A tryptophan on a strand of the target, flanked by a loop proline and an aspartate, marked the site where this 66-residue helical minibinder sat. The target was an AMIN-like domain-containing protein from Gammaproteobacteria. Nothing here rests on binding measurements: every structure and outcome was predicted.

Target sequence: MARTRLRTAALAVIVPSALAGCAPGADNEPDHSPQAQAVQSAQAPAWTAGIVDRPQPDAPAATLVAVRTGSHDGFDRTVFEFGERLPGYHVEYIDSPVRKCGSGQVTQMAGDGWLEVRMSPAKTHTREGQSTIAERERTPDLPVLSELELTCDFEGVVTWVFGVESPNRYQVRELSSPPRLVIDIKH

Starting binder: MRKMSPEELARFLAYVEKEVKRYEREGEEAVKGLSEQEARLYRRMVEAYEEGEEDIAQYLYRRLMR

Predicted complex (target, then binder):
Amino acid sequence: MARTRLRTAALAVIVPSALAGCAPGADNEPDHSPQAQAVQSAQAPAWTAGIVDRPQPDAPAATLVAVRTGSHDGFDRTVFEFGERLPGYHVEYIDSPVRKCGSGQVTQMAGDGWLEVRMSPAKTHTREGQSTIAERERTPDLPVLSELELTCDFEGVVTWVFGVESPNRYQVRELSSPPRLVIDIKH
Amino acid sequence: MRKMSPEELARFLAYVEKEVKRYEREGEEAVKGLSEQEARLYRRMVEAYEEGEEDIAQYLYRRLMR
């Protein structure tokens, strides 16, 4: 056994020693300067198995108009397309059993893990009351994404649960033109 | 998934560290007597822990212990 595990998860933000030759001694606004900021560049979202949460409680309801899935090199992708804007969302691996909202009825889902995508405020109907999605359950049988099911469509909450072969890390991305919420699950 | 309490985390670490060594030593003998699903969860938990994906290993541990 020649495996060595190194777990270094310390990101220390130390007072930066800025410009060696040109550290200006400019005095500054009082309440401005002492703020220590552990700011990370957010150019790409991280792969995580934890919670991703972005609430938008005061936004108008966003209309979900399409759900698409596909396998890509290194991940399985689900795209939630919206008409006007993105809703708030909360993404989390959940415990069994998977339940529909309202009734609390257990729904059997494939997989060895379940990723819940809760979107609010959102709806699945046009202003005229027509449904905007064709299927409430699909079995795309991708390498990791086995099944997805609409488990809630009630009082401005739209929830989909993904049944996955393994609870791998996932990534959440927001796209525009049109507005899309993209969930990628790593192979 | 919800964060483990300190007590649950201690049980998880004690269990998974032991089982990783056992699986390394015994291979598939370590999963004899488990159902097909339990064996899948066990193997993936061991793999996740070995790869430093402790959050995934914790999720699988909870599934396996139910």
């Amino acid at each position: 056994m020649a495996r060595t595990r190194l777990r270094t998860a310390a990101l220390a933000v130390i007072v930066p020693s800025a410009l060696a030759g040109c550290a200006p001694g400019a005095d500054n606004e009082p309440d401005h300067s002492p703020q220590a900021q552990a700011v990370q560049s957010a150019q790409a979202p991280a792969w995580t198995a934890g919670i991703v949460d972005r609430p938008q409680p005061d936004a108008p309801a966003a209309t979900l108009v399409a759900v698409r899935t596909g396998s890509h090199d290194g991940f399985d992708r689900t795209v939630f397309e919206f008409g006007e804007r993105l809703p708030g969302y909360h993404v989390e691996y959940i415990d069994s059993p998977v339940r529909k909202c309202g009734s609390g009825q257990v729904t059997q889902m494939a997989g060895d893990g379940w990723l819940e995508v809760r979107m609010s405020p959102a709806k699945t109907h046009t202003r005229e009351g027509q449904s905007t999605i064709a299927e409430r359950e699909r079995t795309p049988d991708l390498p990791v994404l086995s099944e997805l099911e609409l488990t809630c469509d009630f009082e401005g909450v739209v929830t989909w649960v993904f049944g996955v072969e393994s609870p791998n890390r996932y990534q959440v991305r927001e796209l525009s033109s049109p507005p899309r919420l993209v969930i990628d699950i790593k192979h | 998934m919800r964060k483990m309490s300190p007590e649950e985390l201690a049980r998880f670490l004690a269990y998974v560290e032991k089982e990783v060594k056992r699986y390394e030593r015994e291979g598939e003998e370590a999963v004899k007597g488990l159902s097909e699903q339990e064996a899948r969860l066990y193997r993936r938990m061991v793999e996740a822990y070995e790869e430093g994906e402790e959050d995934i290993a914790q999720y699988l541990y909870r599934r396996l212990m139910r």

In the starting model, the binder's third helix laid Tyr59 against target Tyr93, Gly113 and Pro167, with hydrogen bonds to the backbone of Ile94 and Trp114. Along that helix, Asp55 met target Ala49 and Arg169, Ile56 met Asn168, Leu60 met Pro167, and Arg63 met Asp112 and Trp114. From the second helix, Arg40 and Leu41 engaged target Asp112, while Arg44 hydrogen-bonded to Ser166 and Asn168. Binder Met1 paired backbone to backbone with target Tyr93.

The first mutant, E50A/D55E, ranked about level with the starting design, which remained the running best. Binder Glu55 kept the aspartate's packing against target Ala49 and its salt bridge to Arg169, so a longer acid appeared to fit. In the second helix, Ala50 gave up only a glancing contact with target Arg5.

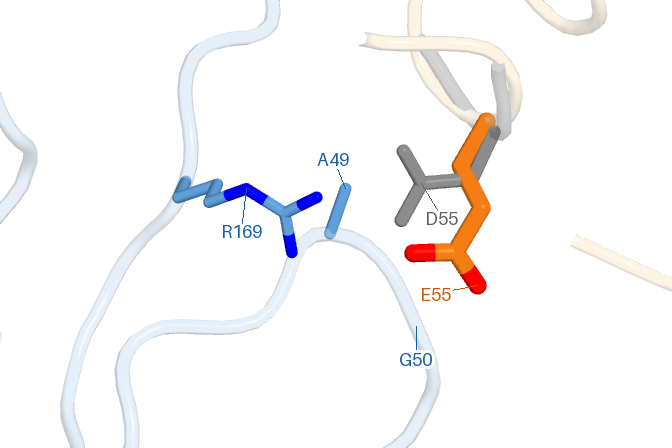
D55E beside target Ala49, Gly50 and Arg169, with the old side chain gray, the new one orange and target residues blue. The close-ups each come from a single predicted structure, whose polar contacts are dashed; the text goes by what most predictions agree on, which may be fewer bonds.

Y49K/L60H produced a large predicted loss. Binder Leu60 had rested on target Pro167, while Tyr49 had only brushed target Arg5, and the mutant could not be placed reliably. A polar imidazole may suit the proline ring poorly, although removing an aromatic residue from the second helix could also have unsettled the binder.

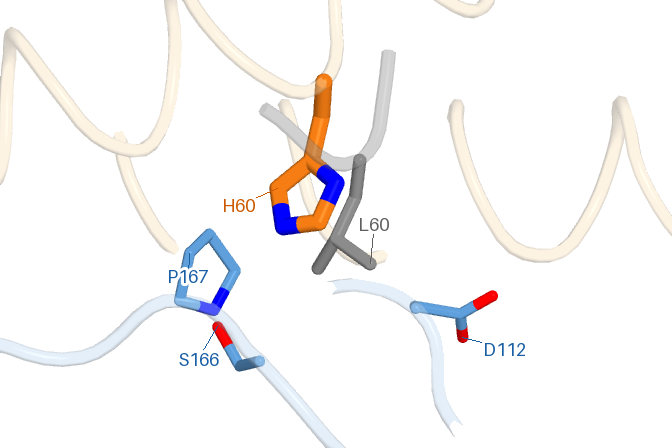
L60H with target Asp112, Ser166 and Pro167.

R44E/Y59W ranked far lower. No dependable complex emerged, leaving only the old contacts as a guide. Glutamate reversed the charge of binder Arg44 and could not donate hydrogen bonds to target Ser166 and Asn168. Tryptophan was bulkier than Tyr59 and lacked its hydroxyl for bonding to the target backbone. Either replacement might have been enough.

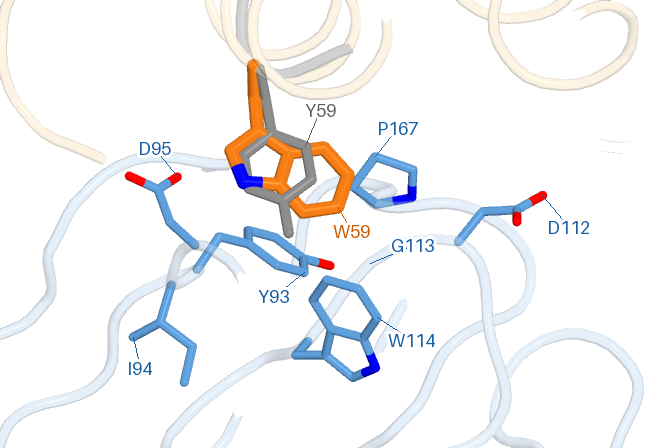
Y59W, laid onto the earlier design's pose, with target Tyr93, Ile94, Trp114 and Pro167.

V20Y/R66Q left predicted affinity about unchanged and was not kept. Binder position 20, in the first helix, had no lasting contact with the target as either valine or tyrosine. At the C terminus, glutamine lost Arg66's faint touch on target Ser96, which apparently mattered little in this pose.

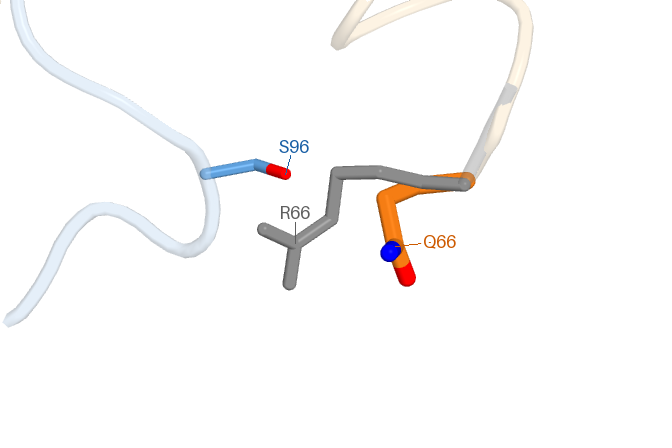
R66Q near target Ser96.

With E53K/I56L, the modelled interaction got much weaker, and no trustworthy pose was found. Binder Glu53, in the loop before the third helix, had lain near target Arg169, where a lysine could be repelled. Ile56 had packed against target Asn168, and leucine's different branching may have spoiled that fit. The two effects could not be separated.

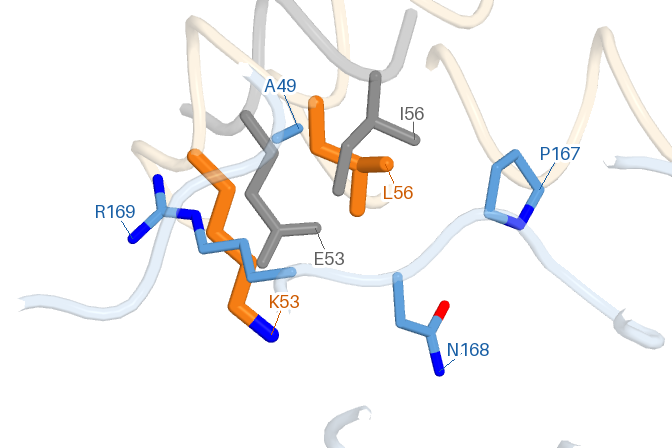
I56L and E53K with target Ala49, Pro167, Asn168 and Arg169.

Predicted affinity decreased for E50A/R62L. Binder Glu50 had merely grazed target Arg5, and neither arginine nor leucine at position 62, in the third helix, held a steady contact. E50A had appeared in a neutral mutant earlier, which cast suspicion on R62L, but the contacts did not explain the loss.

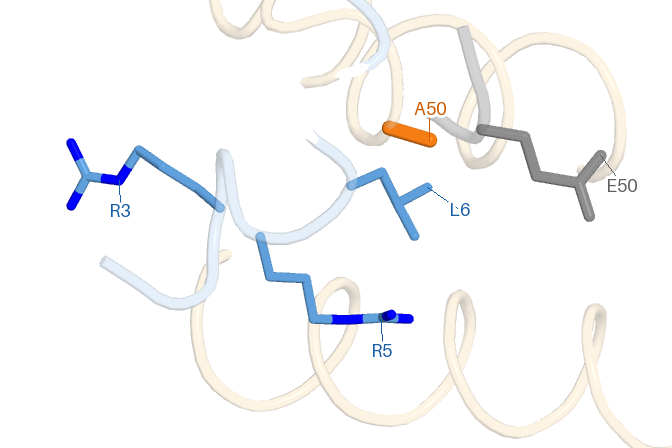
E50A near target Arg3, Arg5 and Leu6.

R2H/E50W also ranked lower. Binder His2 skimmed target Glu92 just as the arginine had, and Trp50 found no stable partner for its large ring. The binder shifted and picked up contacts with target Ala49, Ser96 and Asp112, so added contacts alone did not ensure a higher rank.

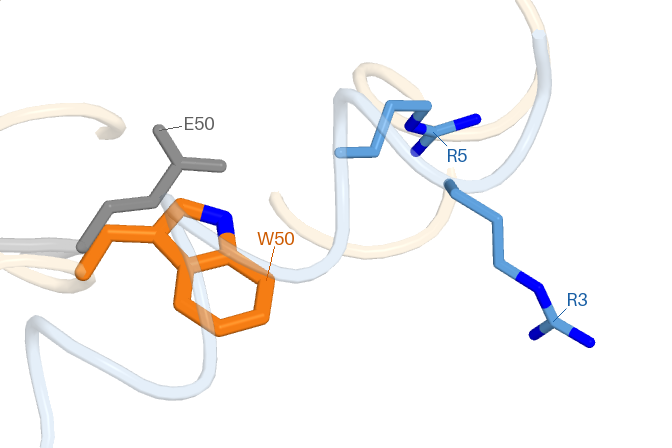
E50W near target Arg3 and Arg5.

E53Q/R63F was expected to reduce affinity. Binder Phe63 packed against target Asp112 and Trp114 but could not reproduce the arginine's hydrogen bond to the Asp112 backbone. Gln53 stayed at the edge of target Arg169, now without a complementary charge. Losing either polar attraction could have been responsible.

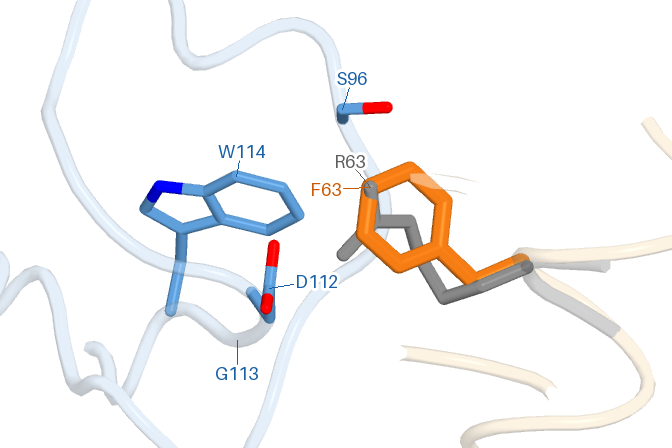
R63F with target Ser96, Asp112, Gly113 and Trp114.

For R40D/L60W, predicted affinity decreased sharply, and the binder's placement became uncertain. Binder Arg40 had formed a salt bridge with target Asp112, so aspartate would have set like charges together. Tryptophan may also have been too large for the space Leu60 filled against target Pro167.

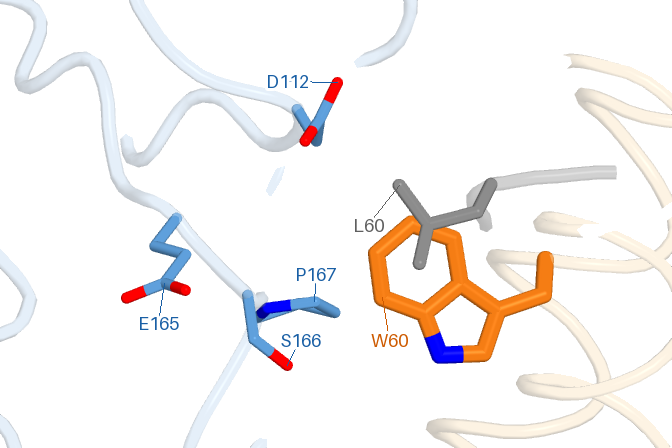
L60W with target Asp112, Glu165, Ser166 and Pro167.

L41I/D55T ranked higher and became the running best, carrying both replacements forward. Binder Ile41 still lay against target Asp112. Thr55 kept the contact with target Ala49 but lost the salt bridge to Arg169, which was evidently dispensable, while binder Ile56 gained packing on target Pro167. The β-branched side chains may have improved the fit, though neither was tested alone.

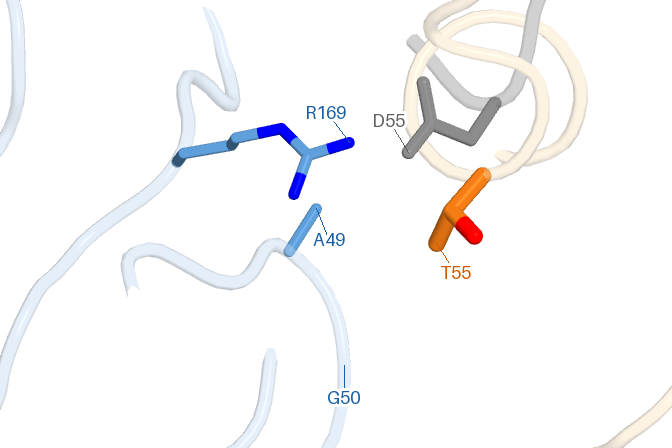
D55T beside target Ala49, Gly50 and Arg169.

Q37N/I56T ranked far below this new running best. In the second helix, the shorter Asn37 lost Gln37's hydrogen bond to target Asp112. Binder Thr56 stayed on target Pro167 and bonded to its backbone, but no longer packed against Asn168. Binder Arg44 also left target Ser166 and Asn168 for Asp112 and the Glu165 backbone. The new polar contacts seemed a poor exchange for the old arrangement.

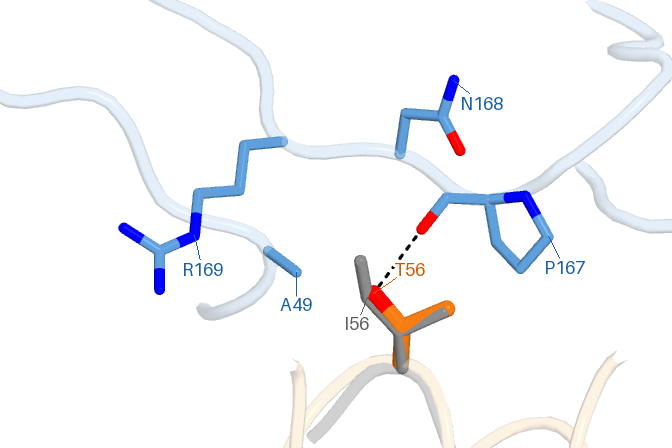
I56T with target Ala49, Pro167, Asn168 and Arg169.

Y59H/L60W brought a large predicted loss, with no credible pose. Both replaced binder residues had packed on target Pro167. Histidine probably could not reach the target backbone as tyrosine had, and tryptophan at position 60 had already featured in a steep decline, so the blame could not be assigned.

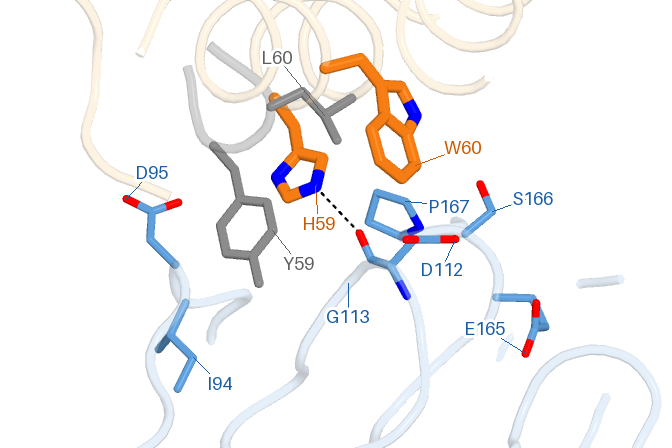
Y59H and L60W with target Ile94, Asp112, Gly113 and Pro167.

E50D/Y59S was expected to reduce affinity greatly, and it too gave no reliable complex. In the running best, binder Glu50 formed a salt bridge with target Arg3, which a shorter acid might miss. Serine removed the whole ring that Tyr59 had set among target Tyr93, Gly113 and Pro167, plausibly the greater cost.

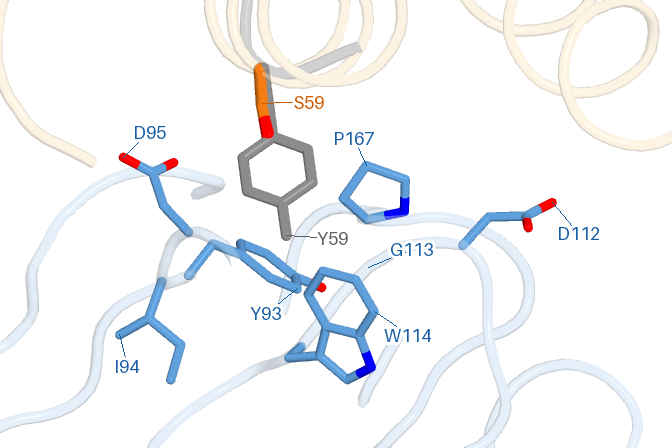
Y59S, laid onto the earlier design's pose, with target Tyr93, Gly113, Trp114 and Pro167.

The modelled interaction got weaker with E50A/E53D. Binder Ala50 lost the packing and salt bridge with target Arg3, while Asp53 kept its salt bridge to target Arg169 but no longer packed against it. Binder Gln37 and Ile41 also lost contact with target Asp112, so the cost may have been spread across the interface.

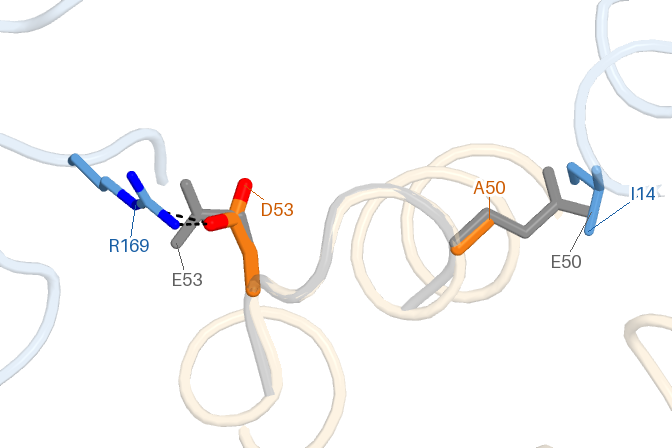
E53D and E50A, with the old binder laid onto the new pose, near target Ile14 and Arg169.

E50D/E54V ranked about the same as the running best and was not retained. Binder Asp50 only just reached target Arg3, position 54 had no steady contact before or after, and binder Arg62 gained a salt bridge to target Asp95. Tolerance of E50D here suggested that Y59S had driven the earlier large loss.

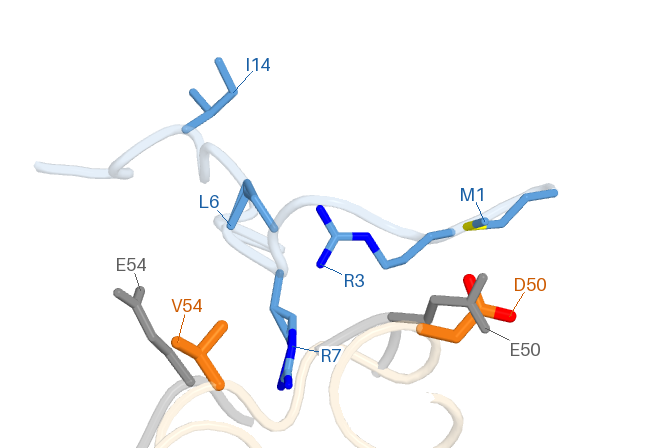
E50D and E54V with target Met1, Arg3, Leu6, Arg7 and Ile14.

R44S/E54V ranked far lower and could not be docked with confidence. Serine was probably too short to replace binder Arg44's hydrogen bonds to target Ser166 and Asn168. Since E54V had just been tolerated, removal of the arginine was the likelier cause, consistent with the mutant that carried R44E.

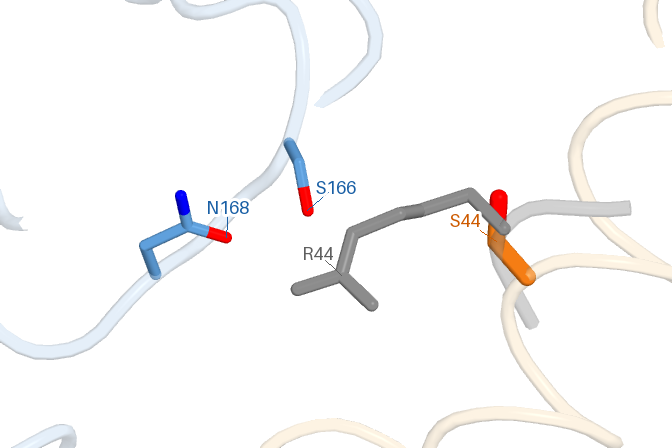
R44S with target Ser166 and Asn168.

S35T/R63Q gave a large predicted gain and became the running best. Binder Arg63 had lain against target Asp112 and Trp114, whereas Gln63 hydrogen-bonded to Asp95 and the backbone of Ser96. The pose shifted, adding hydrogen bonds from the binder's Arg2 backbone to target Glu92 and from Gln37 to the target's Gly111 backbone, along with packing of Tyr59 on target Ile94. Loop position 35 had no steady target contact as either residue, so glutamine, able to both donate and accept hydrogen bonds, offered the more plausible explanation, although it was not tested alone.

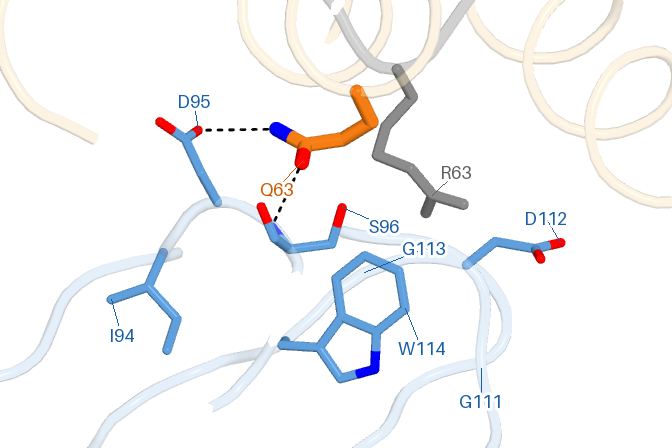
R63Q with target Asp95, Ser96, Asp112 and Trp114.

The best design overall was S35T/L41I/D55T/R63Q, which ranked far higher than the start and had a confidently predicted interface.

Final binder: MRKMSPEELARFLAYVEKEVKRYEREGEEAVKGLTEQEARIYRRMVEAYEEGEETIAQYLYRQLMR

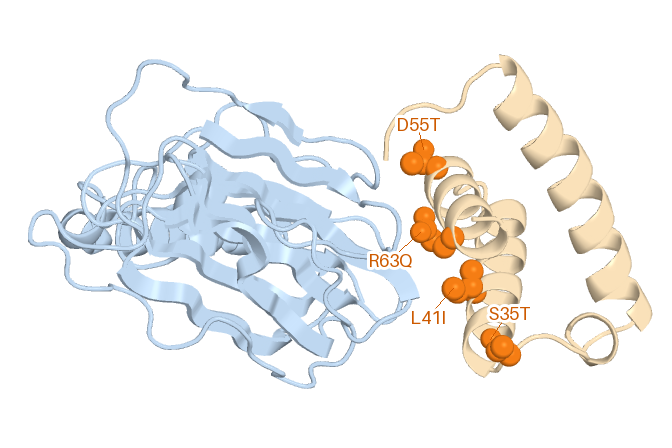
The whole final complex, with the target pale blue, the binder pale orange and side chains that differ from the start as orange spheres.

Taken together, the predictions favored a binder centered on Tyr59, with its ring among target Tyr93, Ile94, Gly113 and Pro167 and hydrogen bonds to the backbone of Ile94 and Trp114. Medium-sized aliphatic residues flanked it, with Ile56 on target Ala49 and Asn168 and Leu60 on Pro167. Long polar side chains surrounded this core: binder Arg44 reached target Ser166 and Asn168, Gln37 and Arg40 reached Asp112, and Glu53 reached Arg169. The binder's N-terminal backbone bonded to target Glu92 and Tyr93. The predicted gains came with Ile41 plus Thr55, and with Thr35 plus a neutral amide at position 63 facing target Asp95 and Ser96.

The predictions disfavored mutants that replaced binder Tyr59 or Arg44, put histidine or tryptophan at 60, leucine or threonine at 56, or phenylalanine at 63, or reversed the charge at 40 or 53. Replacements at peripheral positions 20, 50, 54 and 66 brought no predicted gain. Because every mutant carried a pair of replacements, each preference for a single position remained an inference.